# Mutations in an antibody Fv against a blue copper domain protein

The target is a blue (type 1) copper domain-containing protein from Actinomycetota: MQRSTKVTLAAVLFSSVLAACGGSSASESVVIPDTVGLEVHAVSGLKFDASSYTATAGDIEVAYVNEDSIRHTLVVVEGDTKVGSFELKVNKSGDVDLGTINLPAGNYVLLCTVPGHQNMKADLTVK

The starting binder is an antibody Fv: VH: QVQLVQSGAEVKKPGASVKVSCKASGYTFTFYYMHWVRQAPGQGLEWMGYIDPESGDTKYNEKFKGKATMTSDTSASTAYMELSSLRSDDTAVYYCARSRKSSRSFNYWGQGTTVTVSS VL: DIVMTQSPSTLSASVGDRVTITCKASQSIDRRLAWYQQKPGKAPKLLISDAFIRRSGVPSRFSGSGSGTEFTLTISSLQPDDFATYFCQQKGSVPATFGQGTKLEIK

Predicted complex (target, then binder):
Amino acid sequence: MQRSTKVTLAAVLFSSVLAACGGSSASESVVIPDTVGLEVHAVSGLKFDASSYTATAGDIEVAYVNEDSIRHTLVVVEGDTKVGSFELKVNKSGDVDLGTINLPAGNYVLLCTVPGHQNMKADLTVK
Amino acid sequence: QVQLVQSGAEVKKPGASVKVSCKASGYTFTFYYMHWVRQAPGQGLEWMGYIDPESGDTKYNEKFKGKATMTSDTSASTAYMELSSLRSDDTAVYYCARSRKSSRSFNYWGQGTTVTVSS
Amino acid sequence: DIVMTQSPSTLSASVGDRVTITCKASQSIDRRLAWYQQKPGKAPKLLISDAFIRRSGVPSRFSGSGSGTEFTLTISSLQPDDFATYFCQQKGSVPATFGQGTKLEIK
Repeated sequence: MQRSTKVTLAAVLFSSVLAACGGSSASESVVIPDTVGLEVHAVSGLKFDASSYTATAGDIEVAYVNEDSIRHTLVVVEGDTKVGSFELKVNKSGDVDLGTINLPAGNYVLLCTVPGHQNMKADLTVK
Repeated sequence: QVQLVQSGAEVKKPGASVKVSCKASGYTFTFYYMHWVRQAPGQGLEWMGYIDPESGDTKYNEKFKGKATMTSDTSASTAYMELSSLRSDDTAVYYCARSRKSSRSFNYWGQGTTVTVSS
Repeated sequence: DIVMTQSPSTLSASVGDRVTITCKASQSIDRRLAWYQQKPGKAPKLLISDAFIRRSGVPSRFSGSGSGTEFTLTISSLQPDDFATYFCQQKGSVPATFGQGTKLEIK
């Protein structure tokens, strides 16, 4: 998990407290910053919303969105090696997680690491 | 910051052609689709199609096949849409709009180009 | 083609009101729906993507919900800047299609 991610999201998400006054669980507002350079969605069928993605080399802010009903993770792999400690986690439908990863130009793979999801992957080209 | 700047308004006679440009800046032009959306006076929005600037591939709404031709010049980071055989009902504002290739949500729009076709 | 039907077509409301705009799809589009705001003479502005994701720079009073065939845009406390026309758009199939729009007017 990346340290810089949690501070930004926590401030934005907690401003939605007004919804807690209702008689039912309120939907939390979800904000994806304009600075996000890579947005990936987990969708039904144990897959991402695309088979390939592109991003600009350097510090990449990543948004991970769960459109599926079960939990998913997102890691970056180069060859057979996971890149650093980068991991995003989403647990239920509608969850969003944010993180930052520094990637030089190259070819990578996005993977879900949940057991049984081994074929949930996509190519990432960083230029 | 991302910007899409379109060419200026055009006034045309029926039967003429017009070519609208959309110059992109602040991002890698070939990483995103460029879409065209029209809005007739007082009307809603109609998707016309997109171009993939990386490959030059296009996808048209069937309604506009033969009417619209979408191209791009990657060295100029510019998308183009040509409308042929103009009729008075082609009078509209034409927008370019960018989407991620995995999504058809249009997060950045040009300012619009008014094309007026009158006899 | 997937037909998107918005209701109401016109909505009169006052500053401070809670307003709800509905969009119905002619077939399931999962969460593949966006909401746009358009002011006269301006390009549309993306407010909500994927039915529920509020985009950066969009005030927290805007929220979206729904999946399948029925979707809502809610403004919890209407501000003067919110009087505009709102469009939904499906992105689940080609061609992409828009609702006919909802004009939100000052009462």

Numbering is sequential along each chain. Binder residues are marked heavy or light, and all others belong to the target. Every structure and outcome here is a computational prediction, and none comes from an experiment.

## The site

In the starting model, light CDR-L2 pairs its backbone with the target strand at Val30 and Ile32. The acidic Glu39 and Glu67 form salt bridges with light Arg55 and light Arg32, respectively. Heavy Arg100 also lies against Glu39, while heavy Phe31 covers Thr54, Ala55 and Lys127. This design is the first reference, the best so far, on which each round builds.

## Round 1: light F52L + S56F

Relative to the reference, light F52L + S56F makes the Fv a poorer predicted binder. In CDR-L2, light Leu52 trades side-chain contact with Val30 and Gly94 for backbone hydrogen bonds to Ser29 and Val30. Light Phe56 rests against Asp34 but loses the serine's backbone bond to Ile32. Either change may be responsible.

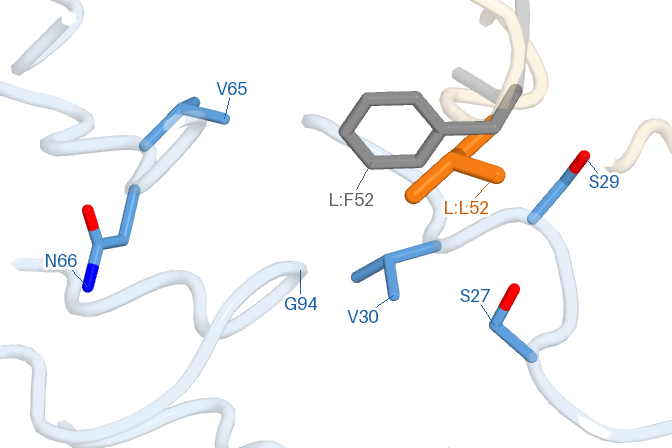
Light F52L near target Ser29, Val30 and Gly94, with the old side chain gray, the new one orange and target residues blue. Only one of the repeated predictions is pictured each time, with dashes for its possible hydrogen bonds; the text goes by what most predictions agree on, which may be fewer bonds.

## Round 2: light S56G

The modelled interface after light S56G is plausibly more stable, and this design becomes the reference. Glycine keeps the backbone bond to Ile32 while shedding contact with Pro33 and Asp34, so its flexibility may ease the strand pairing. In CDR-H3, heavy Arg100 and heavy Ser102 gain polar contacts with Asp49.

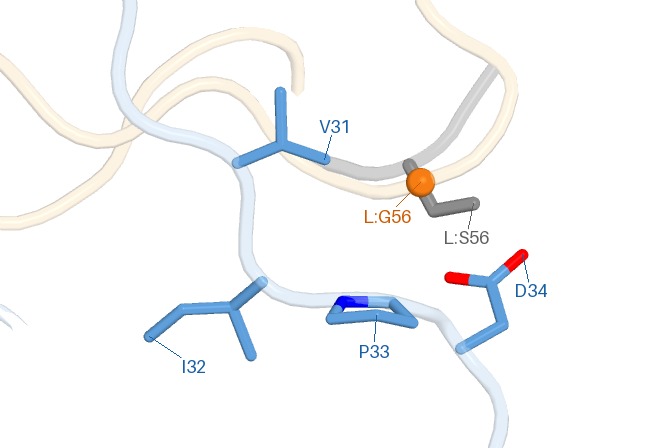
Light S56G beside target Ile32, Pro33 and Asp34.

## Round 3: light F52V + G56R

A double mutation in CDR-L2, light F52V + G56R, greatly weakens predicted binding. The complex cannot be modelled with confidence, so contacts offer no explanation.

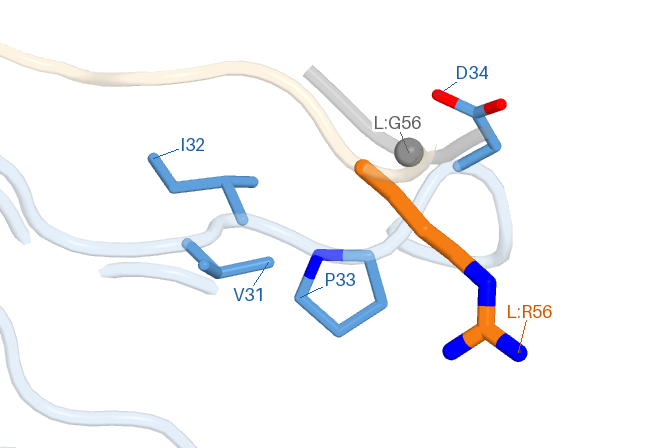
Light G56R with target Val31 through Asp34.

## Round 4: heavy S102R + light G56S

Compared with the reference, heavy S102R + light G56S gives a far poorer predicted binder. Heavy Arg102 meets Ala50 instead of bonding to Asp49, and heavy Arg100 loses its Asp49 salt bridge. Light Ser56 returns to Pro33 and Asp34, this time without the backbone bond to Ile32. Both chains may contribute to the decline.

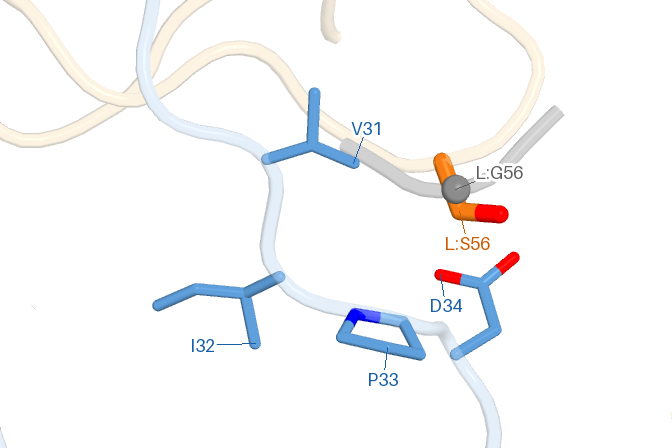
Light G56S next to target Ile32, Pro33 and Asp34.

## Round 5: light R55W

After light R55W, the computed interface is plausibly less stable. Tryptophan preserves this CDR-L2 position's contact with Ile32 but has no charge to pair with Glu39. The heavy chain's bonds to Asp49 also disappear, and a new salt bridge from heavy Glu54 to Lys127 apparently does not compensate.

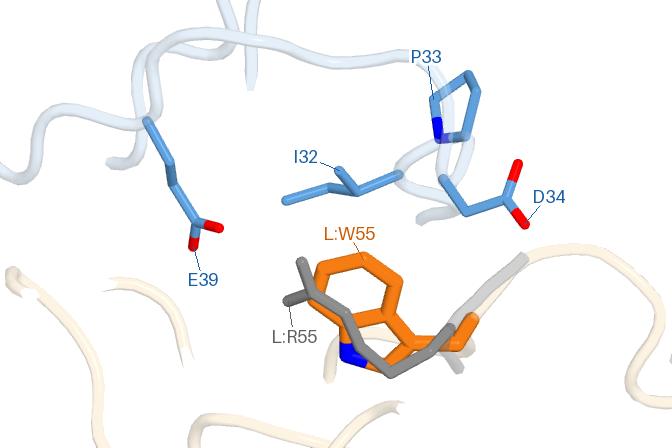
Light R55W with target Ile32 and Glu39.

## Round 6: heavy R100K + S102R

A pair of CDR-H3 mutations, heavy R100K + S102R, weakens predicted binding. Heavy Lys100 retains the Glu39 salt bridge but loses the bonds to Asp49, His41 and the Glu39 backbone, perhaps because an amine spans fewer partners than a guanidinium group. Heavy Arg102 again leaves Asp49 for Ala50.

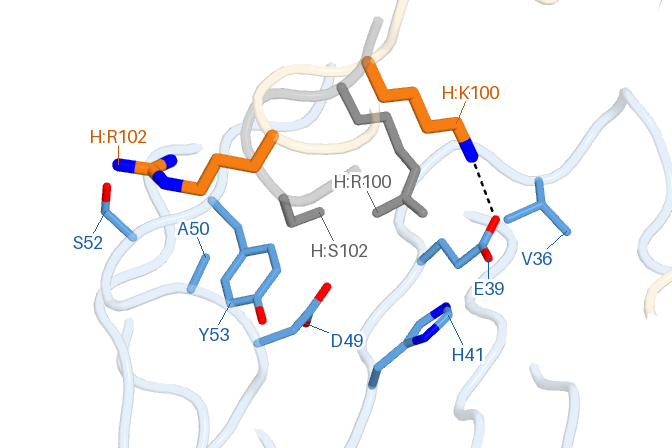
Heavy R100K + S102R among target Glu39, His41, Asp49 and Ala50.

## Round 7: heavy S102L

Against the reference, heavy S102L is predicted to make a poorer binder. Leucine contacts Ala50 but lacks the hydroxyl that bonds to Asp49, which suggests that a small polar side chain suits this position better.

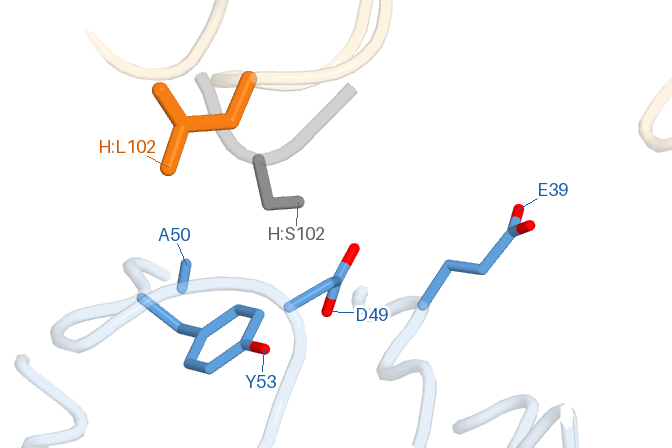
Heavy S102L near target Asp49, Ala50 and Tyr53.

## Round 8: heavy F31L + S102T

With heavy F31L + S102T, the modelled interface is plausibly more stable, and both mutations enter the reference. Heavy Leu31, in CDR-H1, shifts from Thr54 and Ala55 to Thr56 while staying against Lys127, which gains a salt bridge with heavy Glu54. Heavy Thr102 settles against Ala50 and Tyr53. The Asp49 bonds vanish, as does the salt bridge between heavy Arg100 and Glu39, so these appear replaceable. Neither mutation can be credited alone.

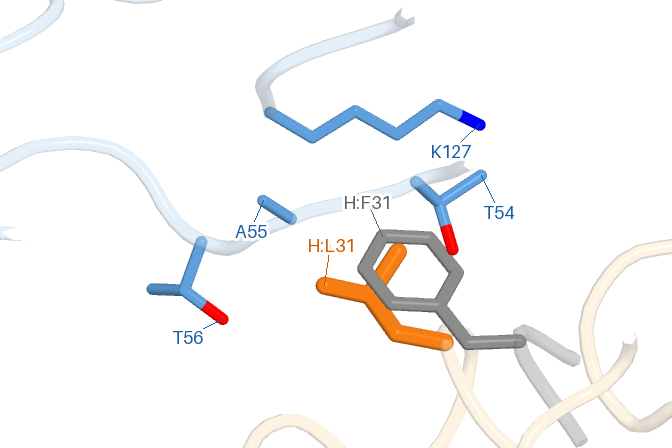
Heavy F31L with target Thr54, Ala55, Thr56 and Lys127.

## Round 9: light F52K + G92H

Spanning CDR-L2 and CDR-L3, light F52K + G92H sharply weakens predicted binding. The phenylalanine lies against Val30, Val65 and Gly94, whereas lysine only grazes Ser93 and Gly94. Light position 92 has no lasting target contact before or after, so lost hydrophobic packing is the likelier cause.

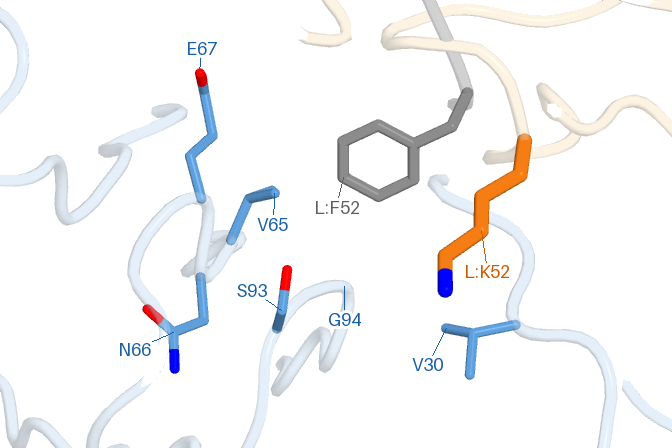
Light F52K near target Val30, Val65, Ser93 and Gly94.

## Round 10: light R31S + F52M

Relative to the reference, light R31S + F52M yields a much poorer predicted binder. In CDR-L1, the short light Ser31 loses the arginine's hydrogen bond to Ser93. Light Met52, although hydrophobic, keeps Gly94 but gives up Val30 and Val65. The effects cannot be separated.

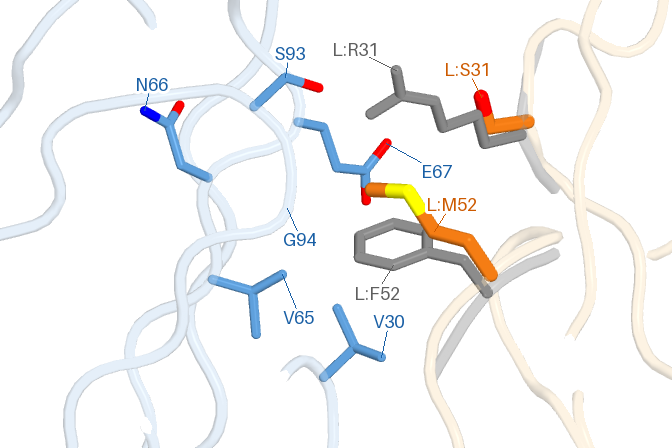
Light R31S + F52M with target Val30, Val65, Ser93 and Gly94.

## Round 11: light R54K + K91Y

The computed interface after light R54K + K91Y is plausibly more stable, and the pair is carried forward. Light Lys54 keeps the backbone bonds to Val30 and Ile32 and the contact with Val31, but leaves Ser29. Light position 91 has no persistent target contact in either form. Heavy Arg100 regains its Glu39 salt bridge while other contacts lapse, so the source of the gain is unclear.

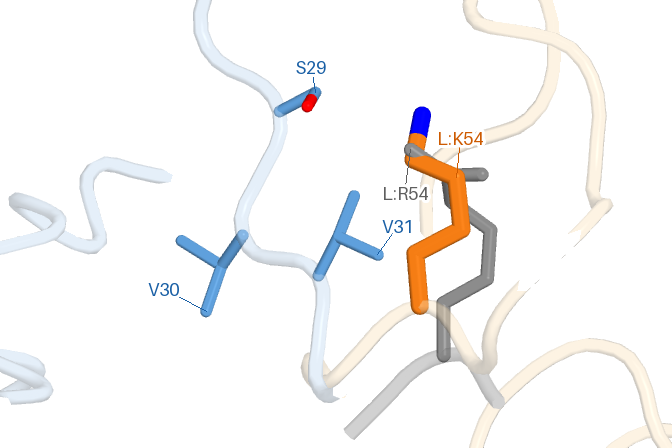
Light R54K alongside target Ser29, Val30 and Val31.

## Round 12: heavy L31D

An acidic mutation in CDR-H1, heavy L31D, greatly weakens predicted binding. In the current reference, leucine rests on Thr54 and Ala55. Aspartate abandons them for a salt bridge with Lys127, which loses its pairing with heavy Glu54. Packing thus seems to be sacrificed for a mere exchange of charge partners.

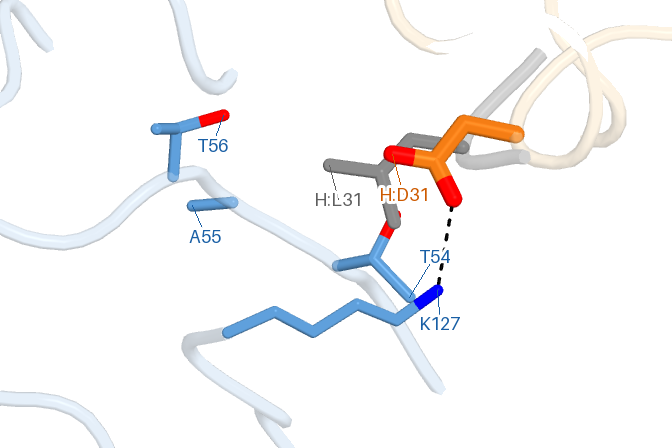
Heavy L31D near target Thr54, Ala55 and Lys127.

## Round 13: heavy L31Y

Heavy L31Y makes a poorer predicted binder than the reference. Tyrosine meets Thr54 and Ala55 as leucine does, although light Asp50 loses contact with His41. The ring may fit less well, but the local contacts do not explain the result.

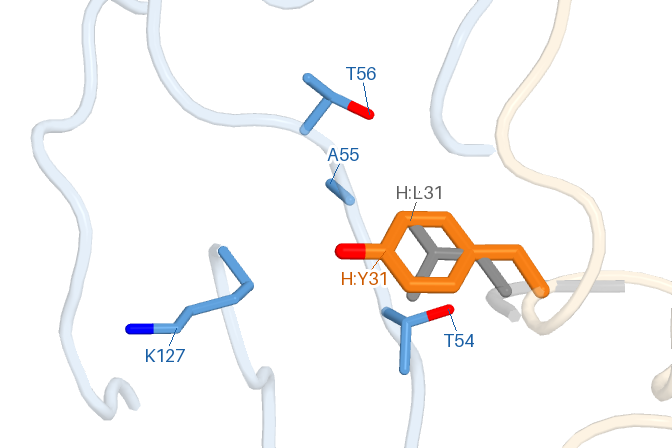
Heavy L31Y beside target Thr54, Ala55 and Thr56.

## Round 14: light F52K + K54R

Following light F52K + K54R, the modelled interface is plausibly far less stable. Light Lys52 loses Gly94 and finds no lasting partner, while light Arg54 keeps the strand pairing and adds a hydrogen bond to Ser29. Light Asp30 also approaches the similarly charged Glu67. As in round 9, losing the aromatic ring is a likely contributor.

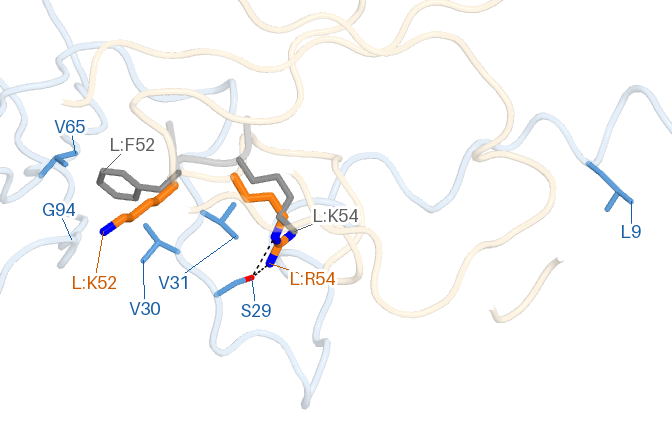
Light F52K + K54R with target Ser29, Val30, Val31 and Gly94.

## Round 15: light K54I + R55H

The adjacent CDR-L2 mutations light K54I + R55H weaken predicted binding. Light Ile54 preserves the backbone pairing, but light His55 only brushes Ile32 and Asp34. Shorter than arginine and mostly neutral, it forms no salt bridge with Glu39, which may account for the decline.

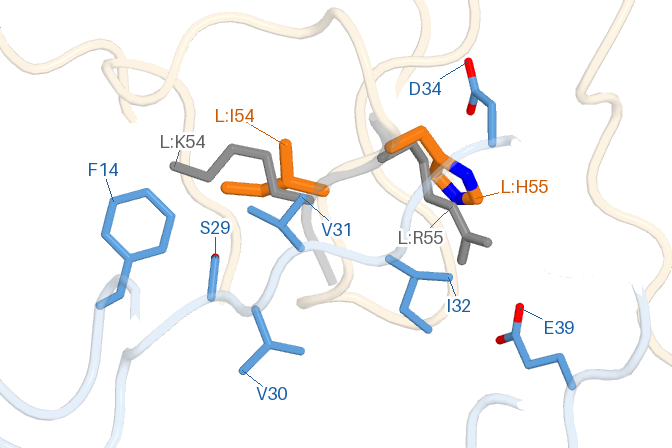
Light K54I + R55H near target Val31, Ile32, Asp34 and Glu39.

## Round 16: light D50T + R55M

Light D50T + R55M makes a roughly equivalent predicted binder, and the reference is unchanged. Light Met55 loses the Glu39 salt bridge and most contact with Ile32. Light Thr50 stays against His41 while removing a negative charge near Glu39 and Glu67. Relief of that repulsion may offset the lost attraction.

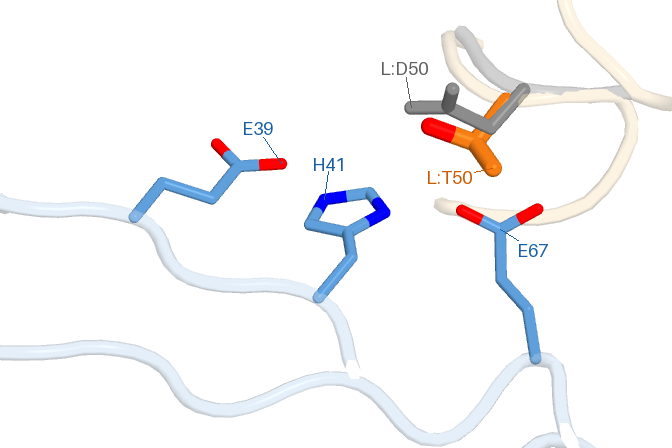
Light D50T with target Glu39, His41 and Glu67.

## Round 17: light R32G + D50E

The computed interface after light R32G + D50E is plausibly much less stable. Light Gly32 forfeits the CDR-L1 salt bridge to Glu67, while light Glu50 remains against His41 and close to Glu39. An attraction is removed and a repulsion persists, a combination that probably suits this acidic patch poorly.

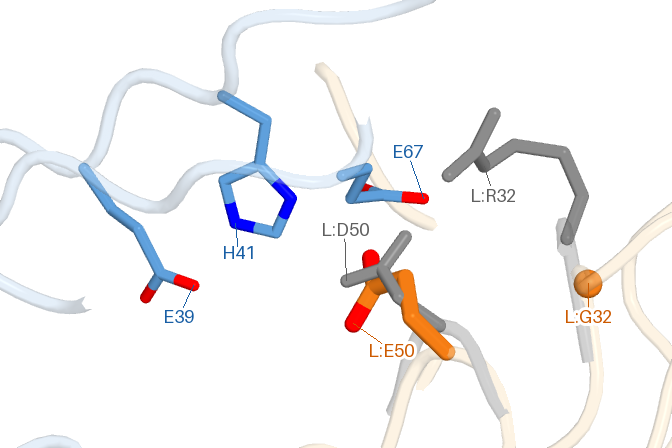
Light R32G + D50E near target Glu39, His41 and Glu67.

## The resulting design

The best design overall comes from round 11: VH: QVQLVQSGAEVKKPGASVKVSCKASGYTFTLYYMHWVRQAPGQGLEWMGYIDPESGDTKYNEKFKGKATMTSDTSASTAYMELSSLRSDDTAVYYCARSRKTSRSFNYWGQGTTVTVSS VL: DIVMTQSPSTLSASVGDRVTITCKASQSIDRRLAWYQQKPGKAPKLLISDAFIKRGGVPSRFSGSGSGTEFTLTISSLQPDDFATYFCQQYGSVPATFGQGTKLEIK

It carries heavy F31L + S102T and light R54K + S56G + K91Y. It is predicted to bind far better than the starting Fv, and its interface is modelled with confidence.

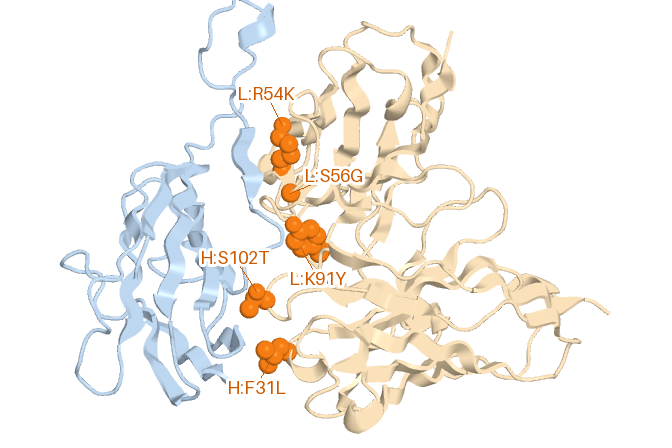
The whole final complex, with the target pale blue, the binder pale orange and side chains that differ from the start as orange spheres.

## What the target wants from a binder

The predictions favor a CDR-L2 backbone paired with Val30 and Ile32 through light Lys54 and light Gly56, with glycine preferred over serine at the latter position. Alongside, light Ile53 supplies hydrophobic contact with Ile32 and Val65, and light Phe52 lies against Gly94. Every design replacing that phenylalanine fares worse, although none changes it alone.

Around Glu39 and Glu67, the models favor positive charge from heavy Arg100, light Arg55 and light Arg32, with light Arg31 bonding to Ser93. Loss of light Arg55 is tolerated only when the charge of light Asp50 is also removed.

On the heavy chain, they favor leucine at position 31 against Thr54 and Ala55, glutamate at 54 opposite Lys127, and a small hydroxyl-bearing residue at 102. They argue against aspartate or tyrosine at heavy 31, bulky side chains at heavy 102 or light 56, and lysine at light 52, though the light-chain evidence comes from paired mutations.